Target, a DUF4440 domain-containing protein from Candidatus Pelagibacterales: MSILEKLNKAIMEKDGAAAGELVHDDYKMFSHLKGEYVHMGKAGMVEAVSKGMMSPAKYRILFENDEIGFDHAYVTYQDGNTEALMCCWKFKDGKIIEVETGATKIPK

Starting nanobody: QVQLVETGGGLVQPGGSLRLSCTASGFDVDLAYMTWYRQAPGKQRELVAVIMVVPPKTNYTDSVRGRFTISRDNTKNMVYLQMNSLKPEDTAVYYCNVLGDSSWGQGTQVTVSS

Predicted starting complex, target first:
């Protein structure tokens, strides 16, 4: 399984420990909307997975190699709204070191 | 230097309301996944609410959904927890934090009793 396939499995299972094994200690998230890095490191990402903050559906990898990956999912949130989410992932030393996300609201 | 100070706790009757405040310094609350946790006597600290950055949405533990609302004011760099329809089981020390951070402030005591 690729690193992104393993990550999606960990998210689907709410397995924060498994997600943490895939993530570099210097992990950071860039907000496409804000144009800034988010104050959420590896520990925050692990907690978000453990608490089931994301519920992806129809997951697919658009591209992945040893340096970079792109994936897509439909994510439904607690308020019942869904977004089409595309992420760009960067890898270092076989681990996820950065993500930038973009999303499109899906009208009901 | 990151600091978070919780205020607004108190004694209320069942069915009452309180608004908790979290004053942040050293970072922008608009760029952080801000949380409220609570710890009742003899229990583990539990996540109550989160306000996310990507996307800018909120999420709640089931026992408070529909009764509590997390929000933030970026101009004052503050986070709030509006607590309505309070129950005795909501009695706890409430803590504000950044998601994943293991450093905790003093918290603010909420006591719900008749």
């Amino acid at each position: 399984m690729s690193i992104l396939e393993k990550l999606n499995k960990a998210i689907m299972e709410k397995d924060g420990a498994a997600a943490g094994e895939l993530v570099h200690d210097d992990y950071k998230m860039f907000s496409h909307l804000k144009g800034e890095y988010v104050h959420m490191g590896k520990a925050g990402m692990v907690e978000a997975v453990s608490k089931g903050m994301m519920s992806p559906a129809k997951y697919r990898i658009l591209f992945e190699n040893d340096e970079i990956g792109f994936d897509h999912a439909y994510v439904t949130y607690q308020d019942g709204n869904t977004e089409a989410l595309m992420c760009c992932w960067k890898f270092k030393d076989g681990k996820i070191i950065e993500v930038e996300t973009g999303a499109t609201k899906i009208p009901k | 230097q990151v600091q978070l100070v919780e205020t607004g706790g108190g004694l209320v009757q069942p069915g009452g309301s309180l608004r908790l405040s979290c004053t942040a310094s050293g970072f922008d609350v608009d760029l952080a996944y801000m949380t409220w946790y609570r710890q009742a006597p003899g229990k583990q600290r539990e996540l109550v609410a989160v306000i996310m950055v990507v996307p800018p949405k909120t999420n709640y533990t089931d026992s408070v959904r529909g009764r509590f609302t997390i929000s933030r004011d970026n101009t004052k760099n503050m986070v709030y927890l509006q607590m309505n329809s309070l129950k005795p089981e909501d009695t706890a020390v409430y803590y504000c934090n950044v998601l994943g951070d293991s450093s905790w402030g003093q918290g603010t005591q909420v006591t719900v009793s008749s």

Both chains are numbered sequentially, without an antibody numbering scheme. The site spans strands, loops and a helix of the target. The nanobody's CDR1 lies along target Lys34 to Met40, CDR2 reaches from Met29 and Met53 to Tyr77 through Glu83, and CDR3 and the framework meet the helix carrying Gly44, Glu47 and Lys51.

All structures and outcomes here are computed predictions, and none has been confirmed by experiment. Each step changes the baseline, the best design so far.

## Step 1: V54T

V54T is predicted to be highly damaging. Binder Val54, in CDR2, rests against target Met29, Ser31 and Thr101, while the variant has no reliable placement. Threonine has nearly valine's shape, so putting a hydroxyl into a nonpolar contact is a plausible cause.

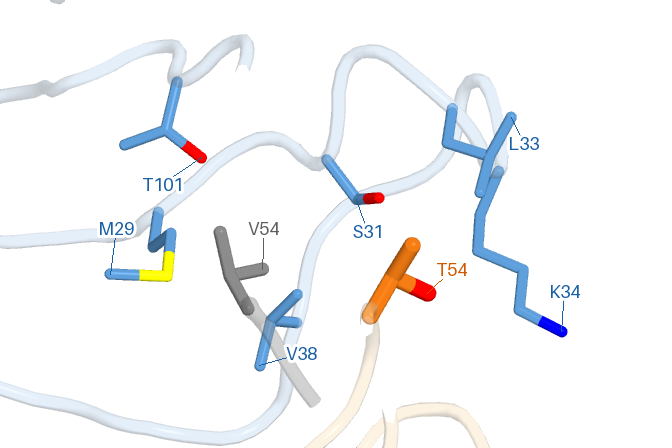
V54T near target Met29, Ser31 and Thr101, with the old side chain gray, the new one orange and target residues blue. These views use one predicted model apiece and draw its polar contacts as dashes; some don't hold up in repeat predictions, and the text doesn't count them.

## Step 2: L99F

With L99F, predicted binding is much weaker. Binder Leu99, in CDR3, fits against target Gly44, Glu47, Ala48 and Met53. The variant's position is uncertain, but this helix surface may suit an aliphatic chain better than a rigid ring.

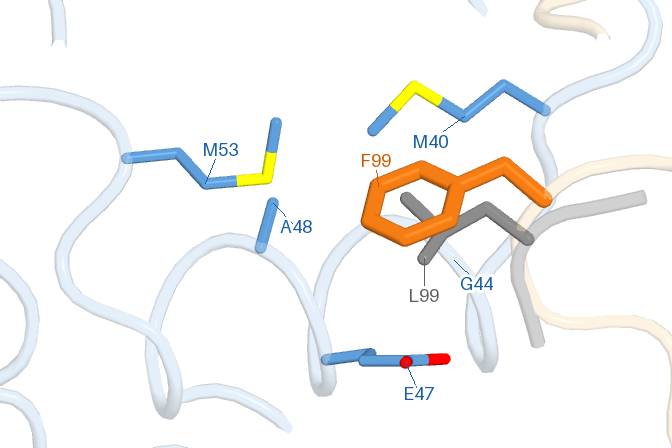
L99F beside target Gly44, Glu47, Ala48 and Met53.

## Step 3: D28S and Y33R

D28S with Y33R gives a far poorer predicted binder. In CDR1, Asp28 only grazes target His39, whereas Tyr33 covers target Val38 and Met40. No dependable complex emerges. A charge on that hydrophobic patch is the likelier problem, though neither change is tested alone.

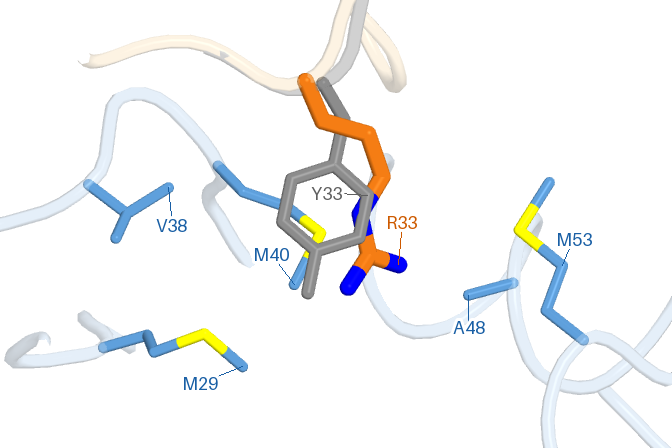
Y33R, laid onto the earlier design's pose, near target Val38 and Met40.

## Step 4: L31I and L99K

L31I and L99K together are predicted to be very damaging. Binder Leu31 touches target Lys34 and Glu36 and forms a backbone-to-backbone hydrogen bond with His39. Isoleucine's branching could disturb that arrangement, or lysine could clash chemically with the largely nonpolar surroundings of binder position 99. The variant cannot be placed reliably, leaving both explanations open.

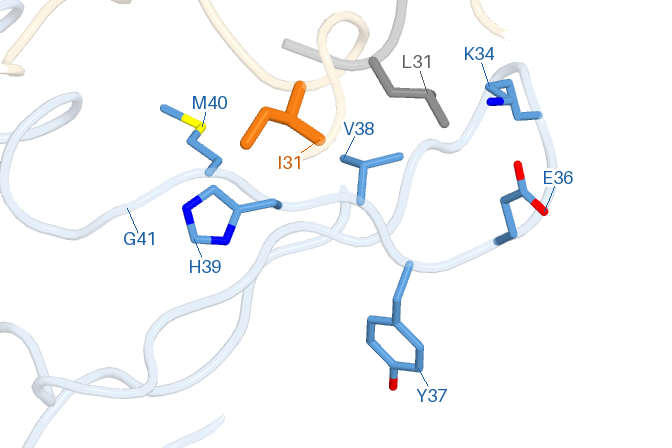
L31I alongside target Lys34, Glu36 and His39.

## Step 5: D28E and Y33M

Predicted binding is far weaker with D28E and Y33M, again without a trustworthy complex. Binder position 28 keeps its charge and position 33 stays hydrophobic. This hints that target Val38 and Met40 favor tyrosine's flat ring, although Glu28 may contribute to the loss.

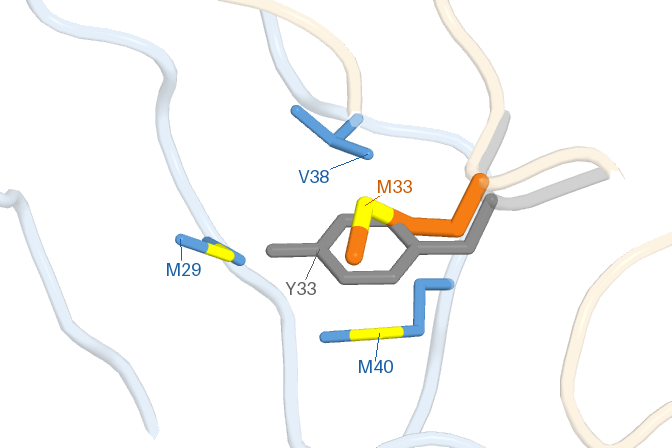
Y33M facing target Met29, Val38 and Met40.

## Step 6: T58R and N59H

T58R and N59H are predicted to be tolerated, with little net difference. In CDR2, Arg58 only brushes target Gln78, as threonine does. His59 gives up asparagine's hydrogen bond to Gln78 but lies against both Gln78 and target Met53, perhaps an even trade. The starting design remains the baseline.

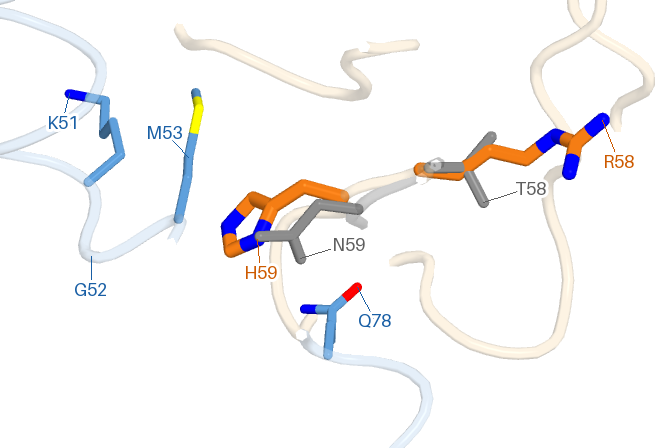
T58R and N59H near target Met53 and Gln78.

## Step 7: K57H and N59H

K57H with N59H is predicted to be advantageous, and both changes enter the baseline. Binder position 57 loses its salt bridge to target Asp79 but keeps Tyr77, adds Asn81 and hydrogen-bonds to Glu83. His59 again meets target Met53 and Gln78.

Elsewhere, binder Val54 leaves target Met29, Ser31 and Thr101 for Leu33, and binder Val98 reaches target His39. The gain may come from this wider resettling and cannot be assigned to either histidine alone.

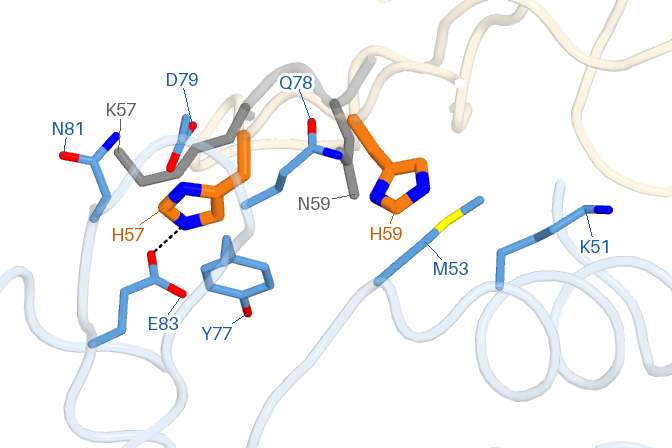
K57H and N59H among target Met53, Tyr77, Gln78, Asn81 and Glu83.

## Step 8: P55W

P55W makes a better predicted binder and is carried forward. In this baseline, binder Pro55 in CDR2 touches only target Glu83. Tryptophan instead reaches target Leu33 and Lys105, and its broad ring probably buries more nonpolar surface against the leucine and the lysine's carbon chain.

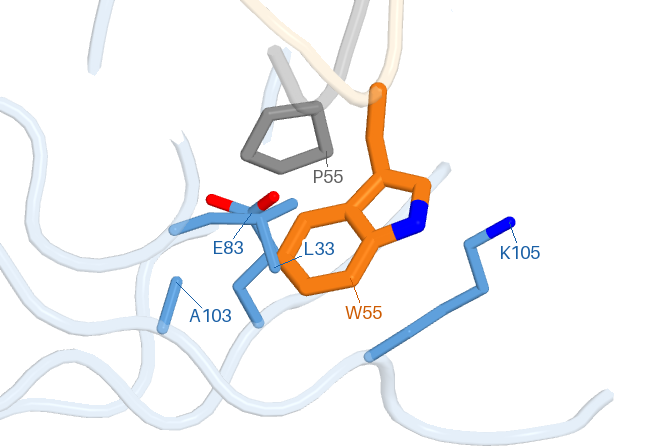
P55W with target Leu33, Glu83 and Lys105.

## Step 9: V54L

V54L leaves predicted binding about the same and is not kept. Binder Val54 now touches target Leu33 and Lys34, and leucine retains only Leu33. Binder Val53 takes over the Lys34 contact, while binder Thr58 loses a backbone hydrogen bond to target Asp79. Position 54 seems to accept a larger side chain that stays nonpolar.

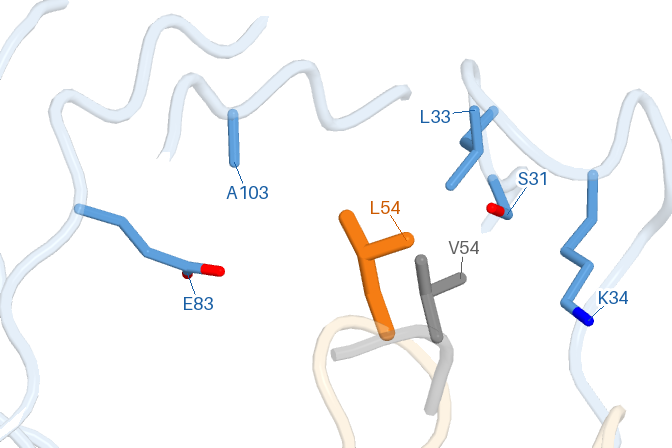
V54L next to target Leu33 and Lys34.

## Step 10: A32V

A32V is predicted to be severely damaging. Binder Ala32, in CDR1, makes only glancing contact with target Val38 and His39. Valine presses on His39, and binder Phe27 loses its own contact with that residue, suggesting that the extra bulk crowds the loop.

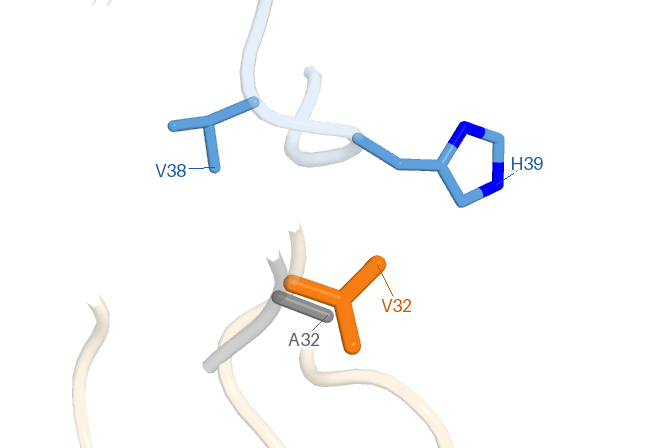
A32V opposite target Val38 and His39.

## Step 11: F27M

F27M is predicted to be tolerated, with no clear gain, so the baseline stands. Methionine in CDR1 lies against target His39 just as phenylalanine does. An aromatic ring appears unnecessary for this contact.

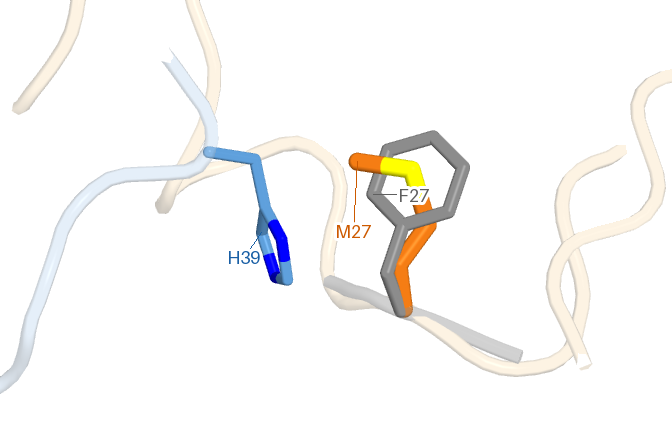
F27M beside target His39.

## Step 12: F27S and Y33D

The variant with F27S and Y33D is a much poorer predicted binder. Binder Ser27 still touches target His39 and adds a hydrogen bond, but Asp33 loses target Val38 and scarcely reaches Met40. Binder Val98 also comes away from His39. Uncovering the hydrophobic patch is a likely cause, though the two changes are not separated.

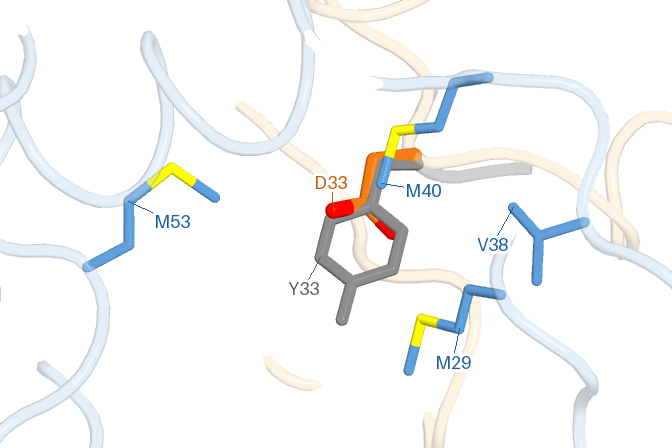
Y33D near target Val38 and Met40.

## Step 13: L99I

L99I is predicted to be neutral and is not adopted. Isoleucine keeps leucine's contacts with target Gly44, Glu47 and Met53 and adds Met40. Binder Val53 gains target Lys34, while binder Thr58 loses its backbone bond to Asp79. Either branched aliphatic side chain appears to suit the helix.

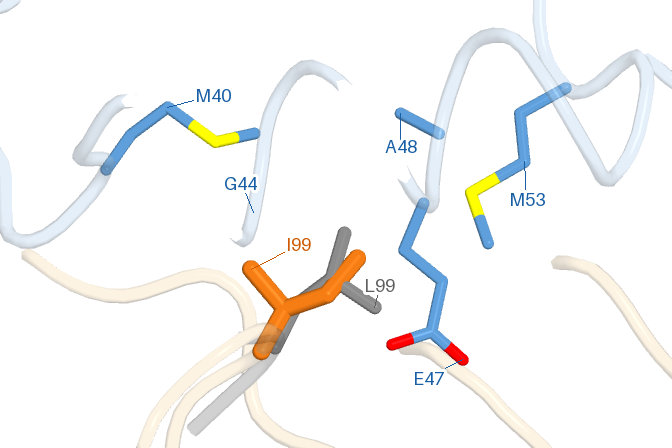
L99I against target Met40, Gly44, Glu47 and Met53.

## Step 14: A32M

A32M makes predicted binding far weaker. Like valine, methionine meets target His39 while binder Phe27 loses contact with it. New hydrogen bonds, from binder Trp55 to target Glu83 and from binder His59 and Arg65 to target Gln78, do not compensate. Two differently shaped replacements with the same result suggest that position 32 has little spare room.

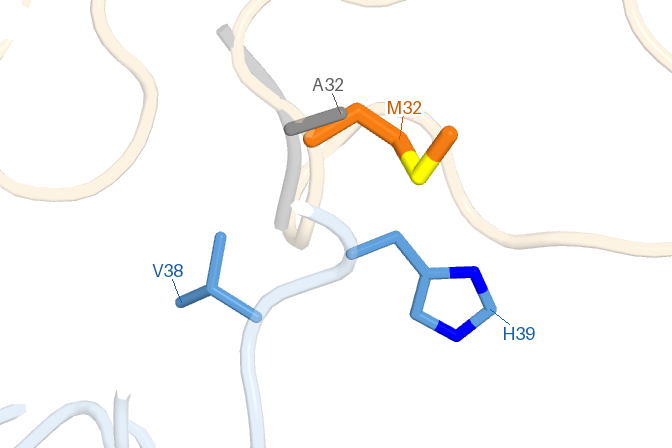
A32M by target Val38 and His39.

## Step 15: T58K and L99F

T58K with L99F is predicted to be damaging. Binder Lys58 loses threonine's backbone hydrogen bond and only skims target Gln78 and Asp79. Binder Phe99 keeps leucine's contacts and adds target Met40 and Ala48, so touching more residues is no guarantee of improvement. That backbone bond also disappears in neutral steps 9 and 13, which, with step 2, casts suspicion on phenylalanine without isolating it.

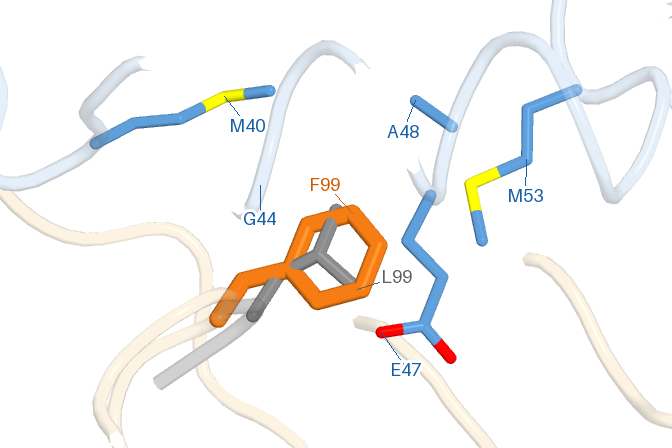
L99F among target Met40, Gly44, Glu47, Ala48 and Met53.

## Step 16: H57S

With H57S, predicted binding is stronger, and the change is kept. Binder position 57 stays against target Tyr77 and exchanges its hydrogen bond to Glu83 for one to Asn81, while binder Val53 gains target Lys34. A small polar side chain may fit this corner more easily than histidine.

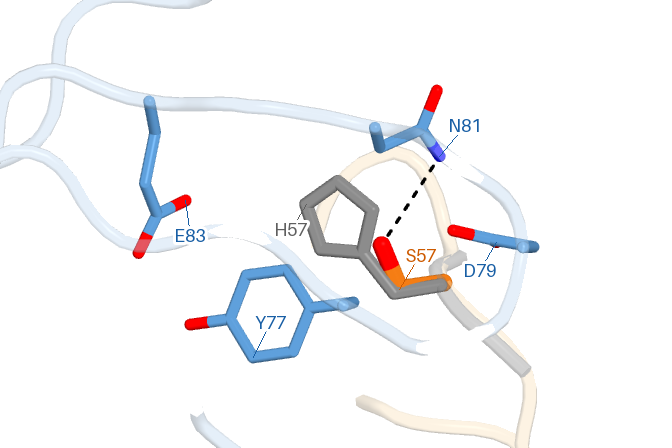
H57S with target Tyr77, Asn81 and Glu83.

## What the target favors

The best design overall carries P55W, K57S and N59H relative to the start. It is a far better predicted binder, with a confidently modelled interface.

Final nanobody: QVQLVETGGGLVQPGGSLRLSCTASGFDVDLAYMTWYRQAPGKQRELVAVIMVVWPSTHYTDSVRGRFTISRDNTKNMVYLQMNSLKPEDTAVYYCNVLGDSSWGQGTQVTVSS

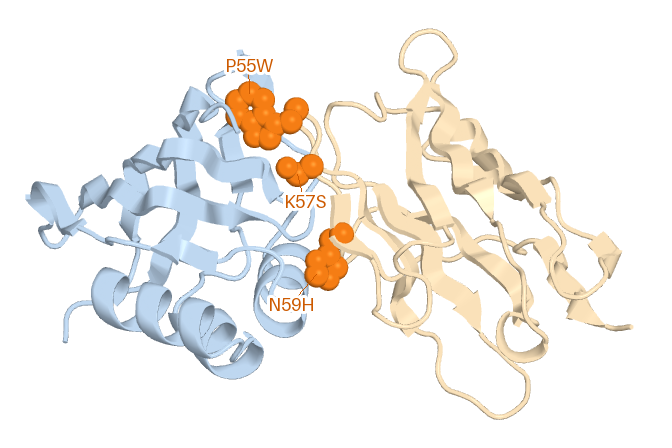
The final complex, with the target pale blue, the binder pale orange and side chains that differ from the start as orange spheres.

The predictions favor keeping CDR1 largely intact: Tyr33 over target Val38 and Met40, a small Ala32, and phenylalanine or methionine at position 27 against target His39. Binder Leu31 retains its backbone bond to His39, and binder Asp30 its salt bridge to target Lys34. In CDR3, position 99 suits leucine or isoleucine against the target helix.

The predicted gains lie in CDR2. They favor a large aromatic at position 55, where tryptophan ends up against target Thr104 and Lys105 and hydrogen-bonded to Glu83, and a small polar residue at 57, bonded to target Asn81. Position 54 suits valine or leucine beside target Leu33. Binder His59 fits against target Met53 and Gln78, though its individual benefit is unproven.

The predictions argue against bulk at binder position 32, threonine at 54 and phenylalanine at 99. On the weaker evidence of paired changes, they also discourage replacing Tyr33 or putting a charge at 99.